The target is phosphoribosyl-ATP pyrophosphatase from Chloroflexota, an enzyme of histidine biosynthesis. Its site is mostly helical, with a nonpolar strip bordered by charged and polar side chains.

Target sequence, possibly one domain of the protein: MVEMLAQLEKIVHSRQQQPKPGSYTNQLLEAGLTRIAQKVGEEGVEVVVAALAQDEDALLGEMADWLYHATVLLAMRGISWEQVEGILRARHRPDAPTTPPLPGTGDPENPGS

Starting binder, an 82-residue minibinder: HLSDAEVDARADRTIARLKAEGLVSDWSPEQLGVLKSALAAVIRVFPGAFEPESEGFQNLRNKLRRSRGLPPEPSKERPPNF

Folding the sequences together gives this model.
Amino acid sequence: MVEMLAQLEKIVHSRQQQPKPGSYTNQLLEAGLTRIAQKVGEEGVEVVVAALAQDEDALLGEMADWLYHATVLLAMRGISWEQVEGILRARHRPDAPTTPPLPGTGDPENPGS
Amino acid sequence: HLSDAEVDARADRTIARLKAEGLVSDWSPEQLGVLKSALAAVIRVFPGAFEPESEGFQNLRNKLRRSRGLPPEPSKERPPNF
């Protein structure tokens, strides 16, 4: 898990438990799930624009904005980034969980190599 | 709930508005098609998301203006008490 993303998740959780006046996060939480989901969709369009027609700094900024809003969305649904990461790990398993490979053991993904 | 044709028309109008301001004039038909698909996916669920007065459209427009070295335009629809 990206270290700053885990920290952002903790910040969002703290805003749920201890609202901070003037916090944009608390404005989103008060607006509700539908508004947060709309923001995620809108930021997704901005990511597409940055990827197609803008520079690296613009794309990085939009990905950060998207990740921030996605973090708030997940928090409202009681889902952690660790759970999302678990899904990704389950989809990508290059080897079965076993003892370290022996000499000459083939890669299960490329049996002919 | 918008029909597929109504979603398509709104996405096309959003792109046409950006074109009218010169903000996507150098985009290929393929790039515009990708943008249209992304807009349509959001519009299908949130029909007002990219209407001209919406925050979503103004943010998109200002992002495109910035990439062309243009100053952002102030949102007149932005609430004064935020």
């Amino acid at each position: 898990m990206v270290e700053m993303l885990a920290q952002l998740e903790k910040i969002v959780h703290s805003r749920q438990q201890q609202p901070k006046p003037g916090s944009y996060t608390n404005q989103l939480l008060e607006a509700g799930l539908t508004r947060i989901a709309q923001k995620v969709g809108e930021e997704g369009v901005e990511v597409v624009v940055a990827a197609l027609a803008q520079d690296e700094d613009a794309l990085l900024g939009e990905m950060a904005d998207w990740l921030y809003h996605a973090t708030v969305l997940l928090a409202m649904r009681g889902i952690s980034w660790e759970q999302v990461e678990g899904i990704l790990r389950a989809r990508h398993r290059p080897d079965a969980p076993t003892t370290p490979p022996l000499p000459g053991t083939g890669d299960p993904e490329n049996p002919g190599s | 709930h918008l029909s597929d044709a109504e979603v398509d028309a709104r996405a096309d109008r959003t792109i046409a508005r950006l074109k009218a301001e010169g903000l996507v004039s150098d985009w290929s038909p393929e790039q515009l098609g990708v943008l249209k698909s992304a807009l349509a996916a959001v519009i299908r669920v949130f029909p007002g998301a990219f209407e001209p007065e919406s925050e979503g459209f103004q943010n998109l427009r200002n992002k495109l203006r910035r990439s062309r070295g243009l100053p952002p335009e102030p949102s007149k629809e932005r609430p004064p008490n935020f």

Every structure here is computed, and every verdict on binding comes from a prediction rather than a measurement.

The target's strip runs through V45, V48, V49 and L52, with acidic E42, E43, E46 and E62 nearby and R35, Q38 and K39 toward one end. The binder covers it with its second and third helices and neighboring loops. Each step edits the baseline, the best design so far, and is compared with it. Edited positions are always the binder's, and the residues they touch are the target's.

The first step is L35Y/A49K. L35, in helix 2, grazes the target's V45 and V49, while loop residue A49 lightly touches Q38 and E42. Predicted affinity falls. The variant cannot be placed reliably on the target, perhaps because one or both larger side chains lack room. The starting design remains the baseline.

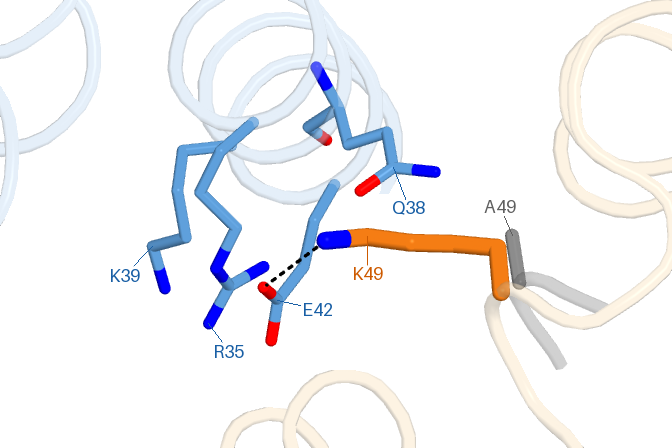
A49K near target R35, Q38, K39 and E42, with the old side chain gray, the new one orange and target residues blue. Throughout, dashed lines are the polar contacts of just the one model drawn; the text follows the consensus of the predictions, so the two can differ.

L35A/A49S/L60F revisits both positions and adds L60, which rests on the target's V45 and V49 from helix 3. The predicted effect is positive, and all three edits are kept. S49 hydrogen bonds to Q38 and E42, F60 lies against E46 and V49, and A35 only brushes V49. A small hydroxyl plausibly suits that polar pair and a ring the exposed strip, but the credit cannot be divided.

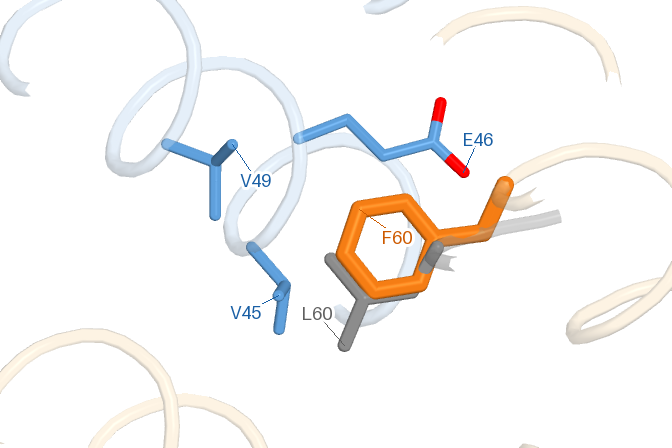
L60F with target V45, E46 and V49.

S49K replaces the serine that now bonds to the target's Q38 and E42. Predicted affinity falls sharply, so serine stays. As with the earlier lysine here, no dependable binding pose emerges. Although lysine could in principle pair with E42, it may be too long, or be repelled by the target's K39.

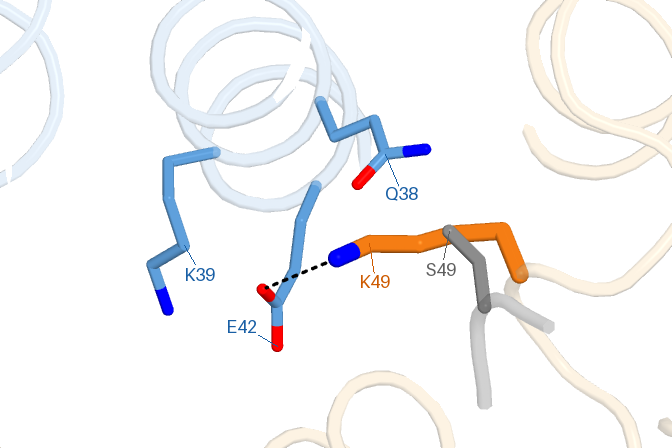
S49K beside target Q38, K39 and E42.

F46Y adds a hydroxyl to a loop phenylalanine that sits against the target's T34, A37 and Q38. The predicted effect is negative, and the edit is dropped. Tyrosine keeps the same partners, but the binder's tail residues N81 and F82 lose backbone hydrogen bonds to target S23, Y24 and T25. The local contacts do not explain this distant loss.

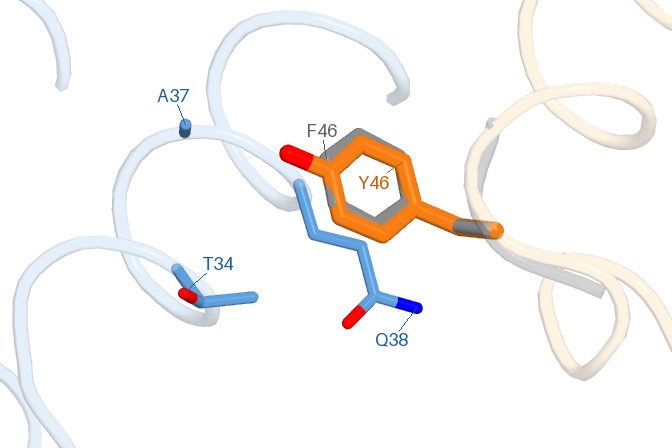
F46Y against target T34, A37 and Q38.

F46I/F50Y changes the same ring along with loop residue F50, which covers the target's E42 and V45. A steep fall in predicted affinity leaves the baseline unchanged. Y50 retains its partners, I46 reaches only Q38, and the same tail bonds disappear. Isoleucine probably covers too little surface, though the tyrosine may also contribute.

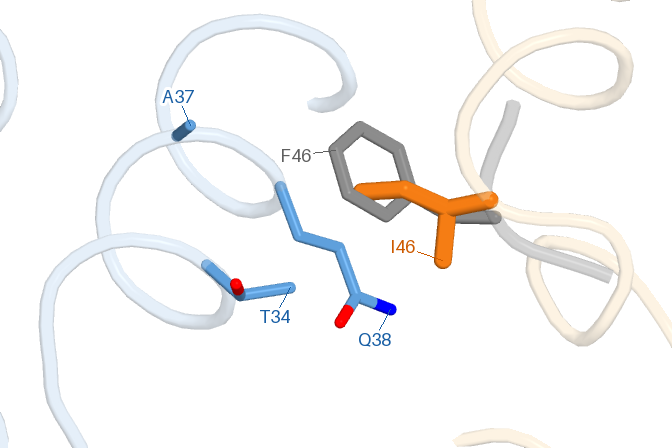
F46I with target T34, A37 and Q38.

S49A/F50Y/F60L alters the binder's contacts with Q38 and E42, with E42 and V45, and with E46 and V49, respectively. The predicted effect is strongly negative, and nothing is kept. The model finds no trustworthy pose. Two edits restore starting residues and F50Y recurs from the previous step, which casts suspicion on the tyrosine without isolating it.

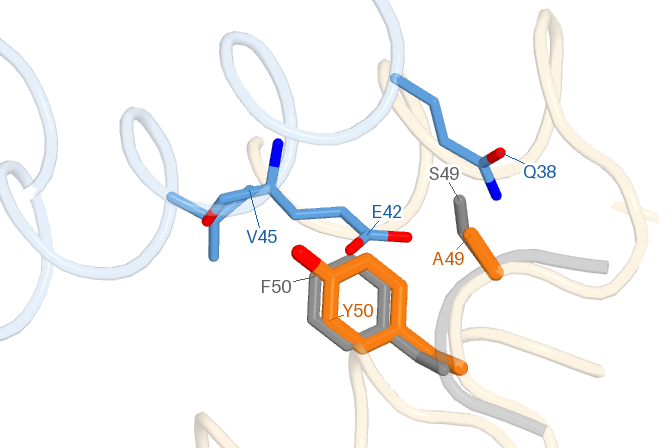
S49A and F50Y near target Q38, E42 and V45, with the variant laid onto the earlier design's pose.

Next comes V42Q, in helix 2, where valine touches the target's G41 and V45. Predicted affinity rises, and Q42 joins the baseline. Glutamine keeps both contacts, extends to E42 and hydrogen bonds to the backbone of Q38, although the binder's F82 loses its bond to T25. Glycine leaves the target helix exposed here, which likely lets a longer side chain lie along it and place its amide on the backbone.

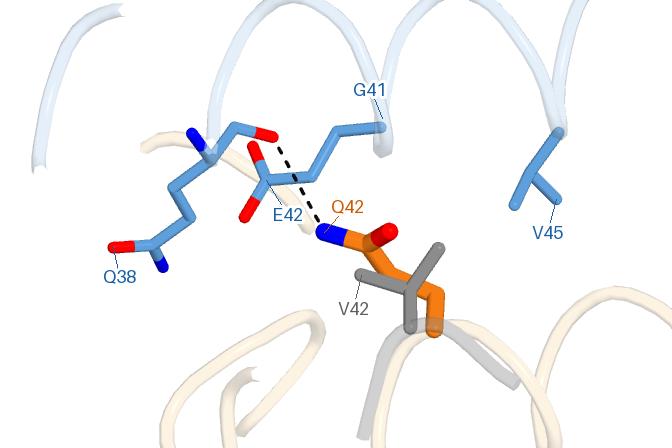
V42Q with target Q38, G41, E42 and V45.

F60W/L64E edits helix 3, where F60 rests on the target's E46 and V49 and L64 just reaches Q54. Predicted affinity drops a long way, and both edits are discarded. W60 keeps the same partners and E64 hydrogen bonds to Q54, but the binder's N59 and S67 lose bonds to E43 and Q54. The larger ring may shift the helix, or the added acid may be unwelcome beside an acidic surface.

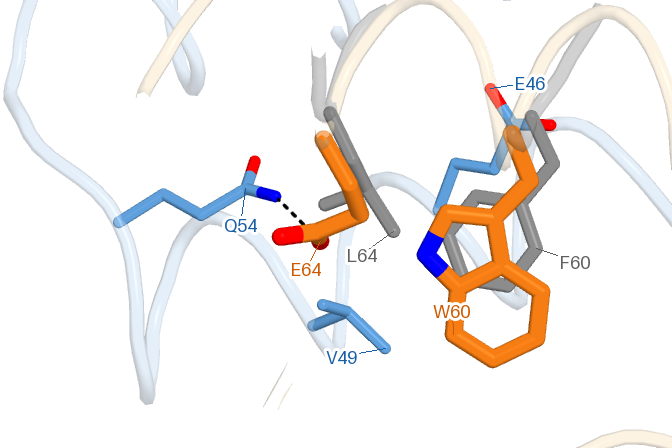
F60W and L64E with target E46, V49 and Q54.

E55S/L64K tries the opposite charge at position 64 and also replaces E55, a helix 3 residue that forms salt bridges with the target's R35 and K39 while lying near E42. The predicted effect is negative, so the baseline holds. K64 pairs with E46 and bonds to Q54, but the binder's K63 loses its own bridge to E46, and S55 offers only a hydrogen bond to R35. The new ion pair seems merely to replace an old one, while those of E55 are forfeited.

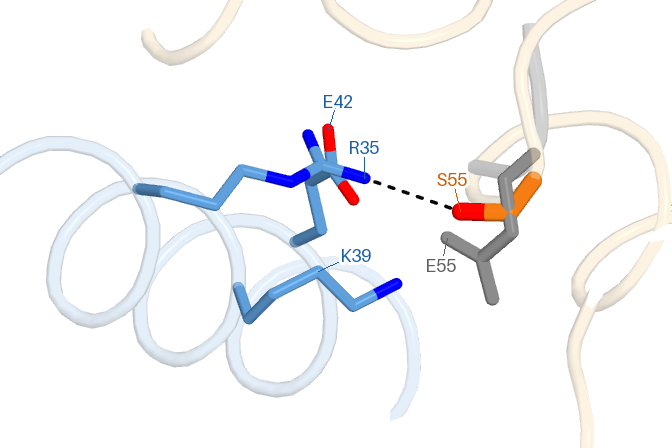
E55S beside target R35, K39 and E42.

V34G/F82M edits two distant spots. V34, in helix 2, leans on the target's L52, and terminal F82 contacts L8 and Y68 while its backbone bonds to R15 and S23. Predicted affinity rises, and the pair is carried forward. M82 preserves those contacts and regains the backbone bond to T25. G34 hardly meets L52, but the binder's A38 now reaches V48. Flexible methionine may seat the tail better, or losing the valine may let helix 2 settle closer.

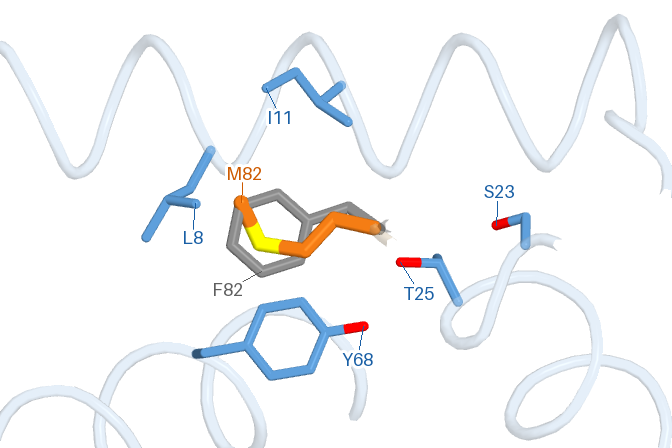
F82M among target L8, I11, S23, T25 and Y68.

F46M/G48M/F60G replaces the rings lying on the target's A37 and Q38 and on E46 and V49, plus a loop glycine that skims Q38. The predicted effect is negative, and the edits are set aside. M46 loses A37, M48 adds no real contact, and G60 leaves V49 and barely reaches E46. Reduced nonpolar coverage is a likely cause.

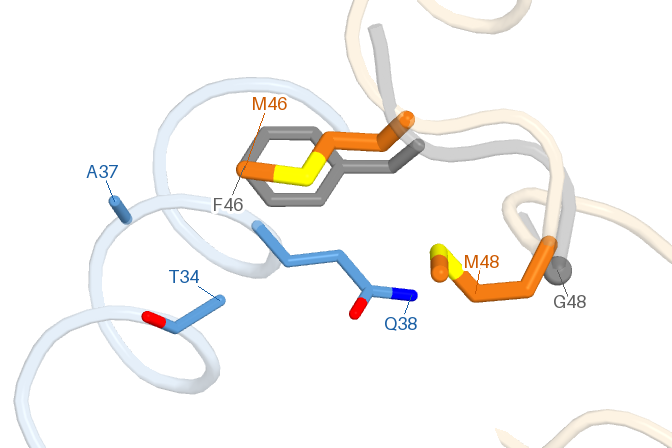
F46M and G48M near target T34, A37 and Q38.

F60R alone swaps the ring over the target's E46 and V49 for a positive charge. Predicted affinity falls heavily, and phenylalanine is retained. Arginine forms salt bridges with E46 and E62 and a hydrogen bond to Q54, yet it abandons V49, and the binder's K63 again loses E46. Exposed ion pairs apparently cannot repay the loss of a well-fitted ring.

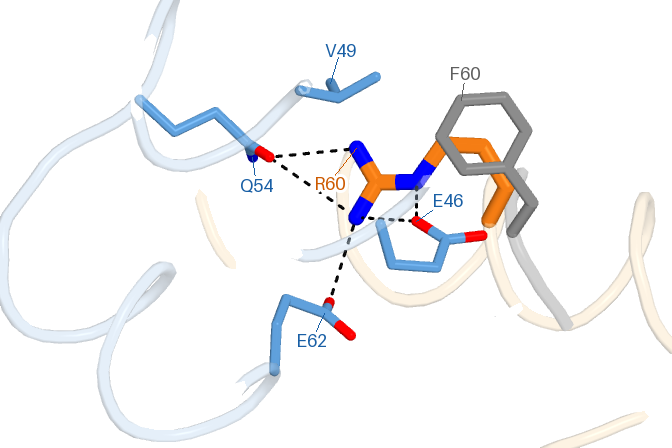
F60R with target E46, V49, Q54 and E62.

A38R lengthens a helix 2 alanine that faces the target's V45 and V48. The predicted effect is strongly negative, so the baseline stands. Arginine touches the same valines, and the contacts alone give no explanation. A bulky, charged group is presumably costly against this nonpolar patch.

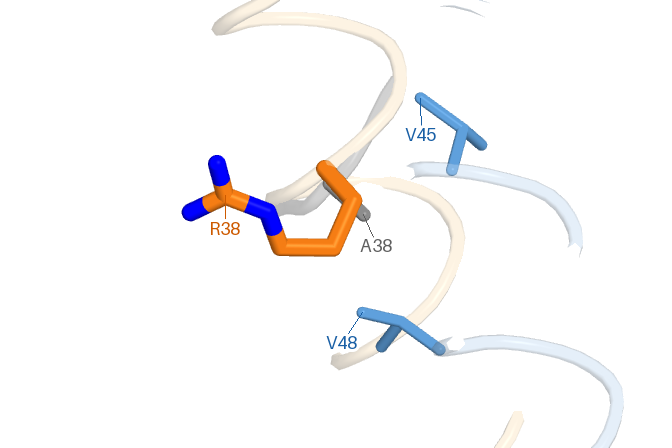
A38R facing target V45 and V48.

S49N/E55R/N81I replaces the serine bonded to the target's Q38 and E42, the glutamate paired with R35 and K39, and a tail asparagine whose backbone bonds to that of Y24. Predicted affinity takes a large fall, and none is adopted. N49 loses the hydrogen bond to Q38, R55 puts positive charge beside R35, and I81 has no stable contact. The binder's M82 also lets go of S23 and T25. Charge repulsion and a loosened tail could both contribute.

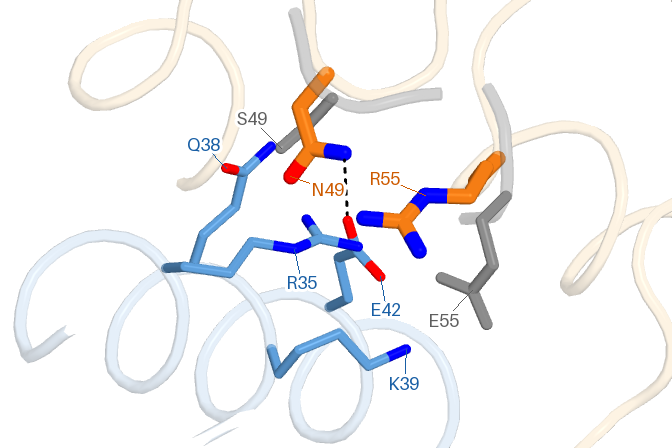
S49N and E55R near target R35, Q38, K39 and E42.

A38V makes a smaller, nonpolar change to the alanine on the target's V45 and V48. Predicted affinity falls, and alanine stays. Valine keeps both partners, but the binder's M82 loses L8, R15 and S23. Taken with the arginine result, this suggests that size matters here as well as charge.

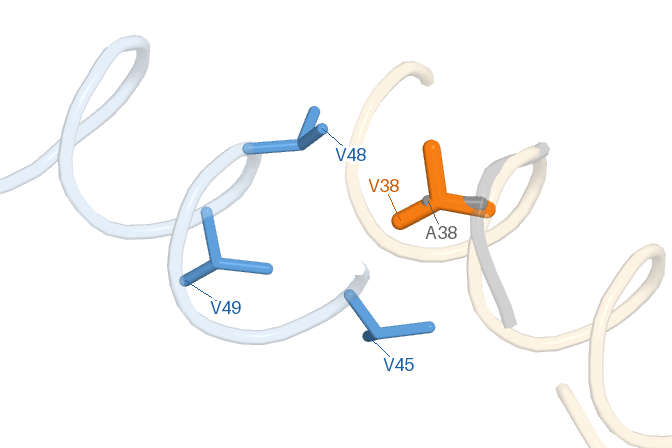
A38V with target V45, V48 and V49.

F50I/K63N changes the ring on the target's E42 and V45 and the helix 3 lysine that bridges to E43, E46, E62 and D65. The predicted effect is markedly negative, and both are rejected. I50 keeps its partners, N63 makes only hydrogen bonds to E46 and E62, and the binder's S49 loses its bond to Q38. Removing the charge from this acidic cluster probably hurts, though the lost ring may too.

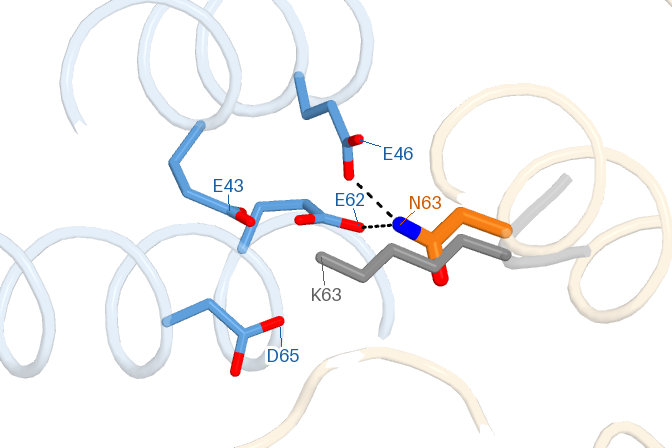
K63N among target E43, E46, E62 and D65.

K63H/L64F replaces that lysine again, together with the leucine at the fringe of the target's Q54. Predicted affinity falls, leaving the baseline as it is. F64 gains contact with V49 and Q54, but H63, like asparagine, hydrogen bonds to E46 and E62 without salt bridges. The extra packing does not appear to make up for a shorter, mostly neutral side chain.

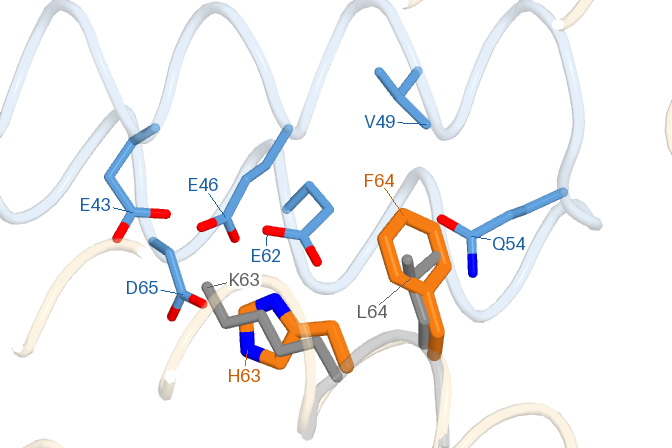
K63H and L64F with target E43, E46, V49, Q54, E62 and D65.

The best design overall carries V34G/L35A/V42Q/A49S/L60F/F82M. Its predicted affinity is far above that of the start, and its interface is modelled with confidence.

Final binder: HLSDAEVDARADRTIARLKAEGLVSDWSPEQLGGAKSALAAQIRVFPGSFEPESEGFQNFRNKLRRSRGLPPEPSKERPPNM

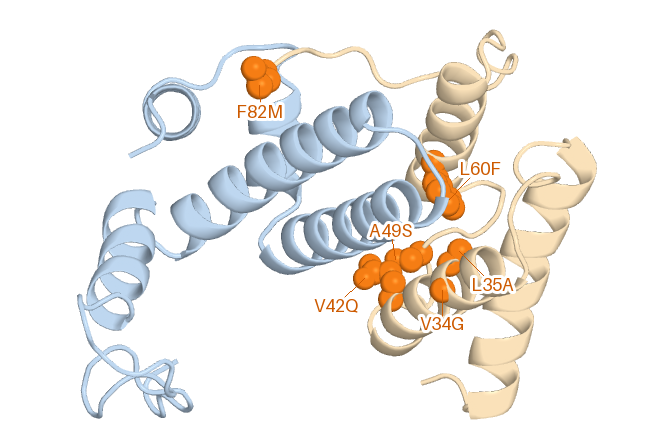
The whole final complex, with the target pale blue, the binder pale orange and side chains that differ from the start as orange spheres.

The predictions favor a binder that covers the target's nonpolar strip closely and complements the charges around it. Phenylalanines at binder positions 46, 50 and 60 cover the surface from target A37 to V49, with alanine at 38 facing V45 and V48. At the polar edge, they favor glutamine at 42 to reach the backbone of Q38, and serine at 49 for Q38 and E42. Binder E55 matches target R35 and K39, while binder K63 matches the acidic cluster around E46 and E62. The tail, ending in N81 and M82, adds backbone bonds to target S23 through T25 and a nonpolar contact with L8 and Y68. The predictions argue against enlarging position 38, putting lysine at 49, altering the three rings, or giving up the charges at 55 and 63, although the evidence for positions 50, 55 and 63 comes only from combined edits.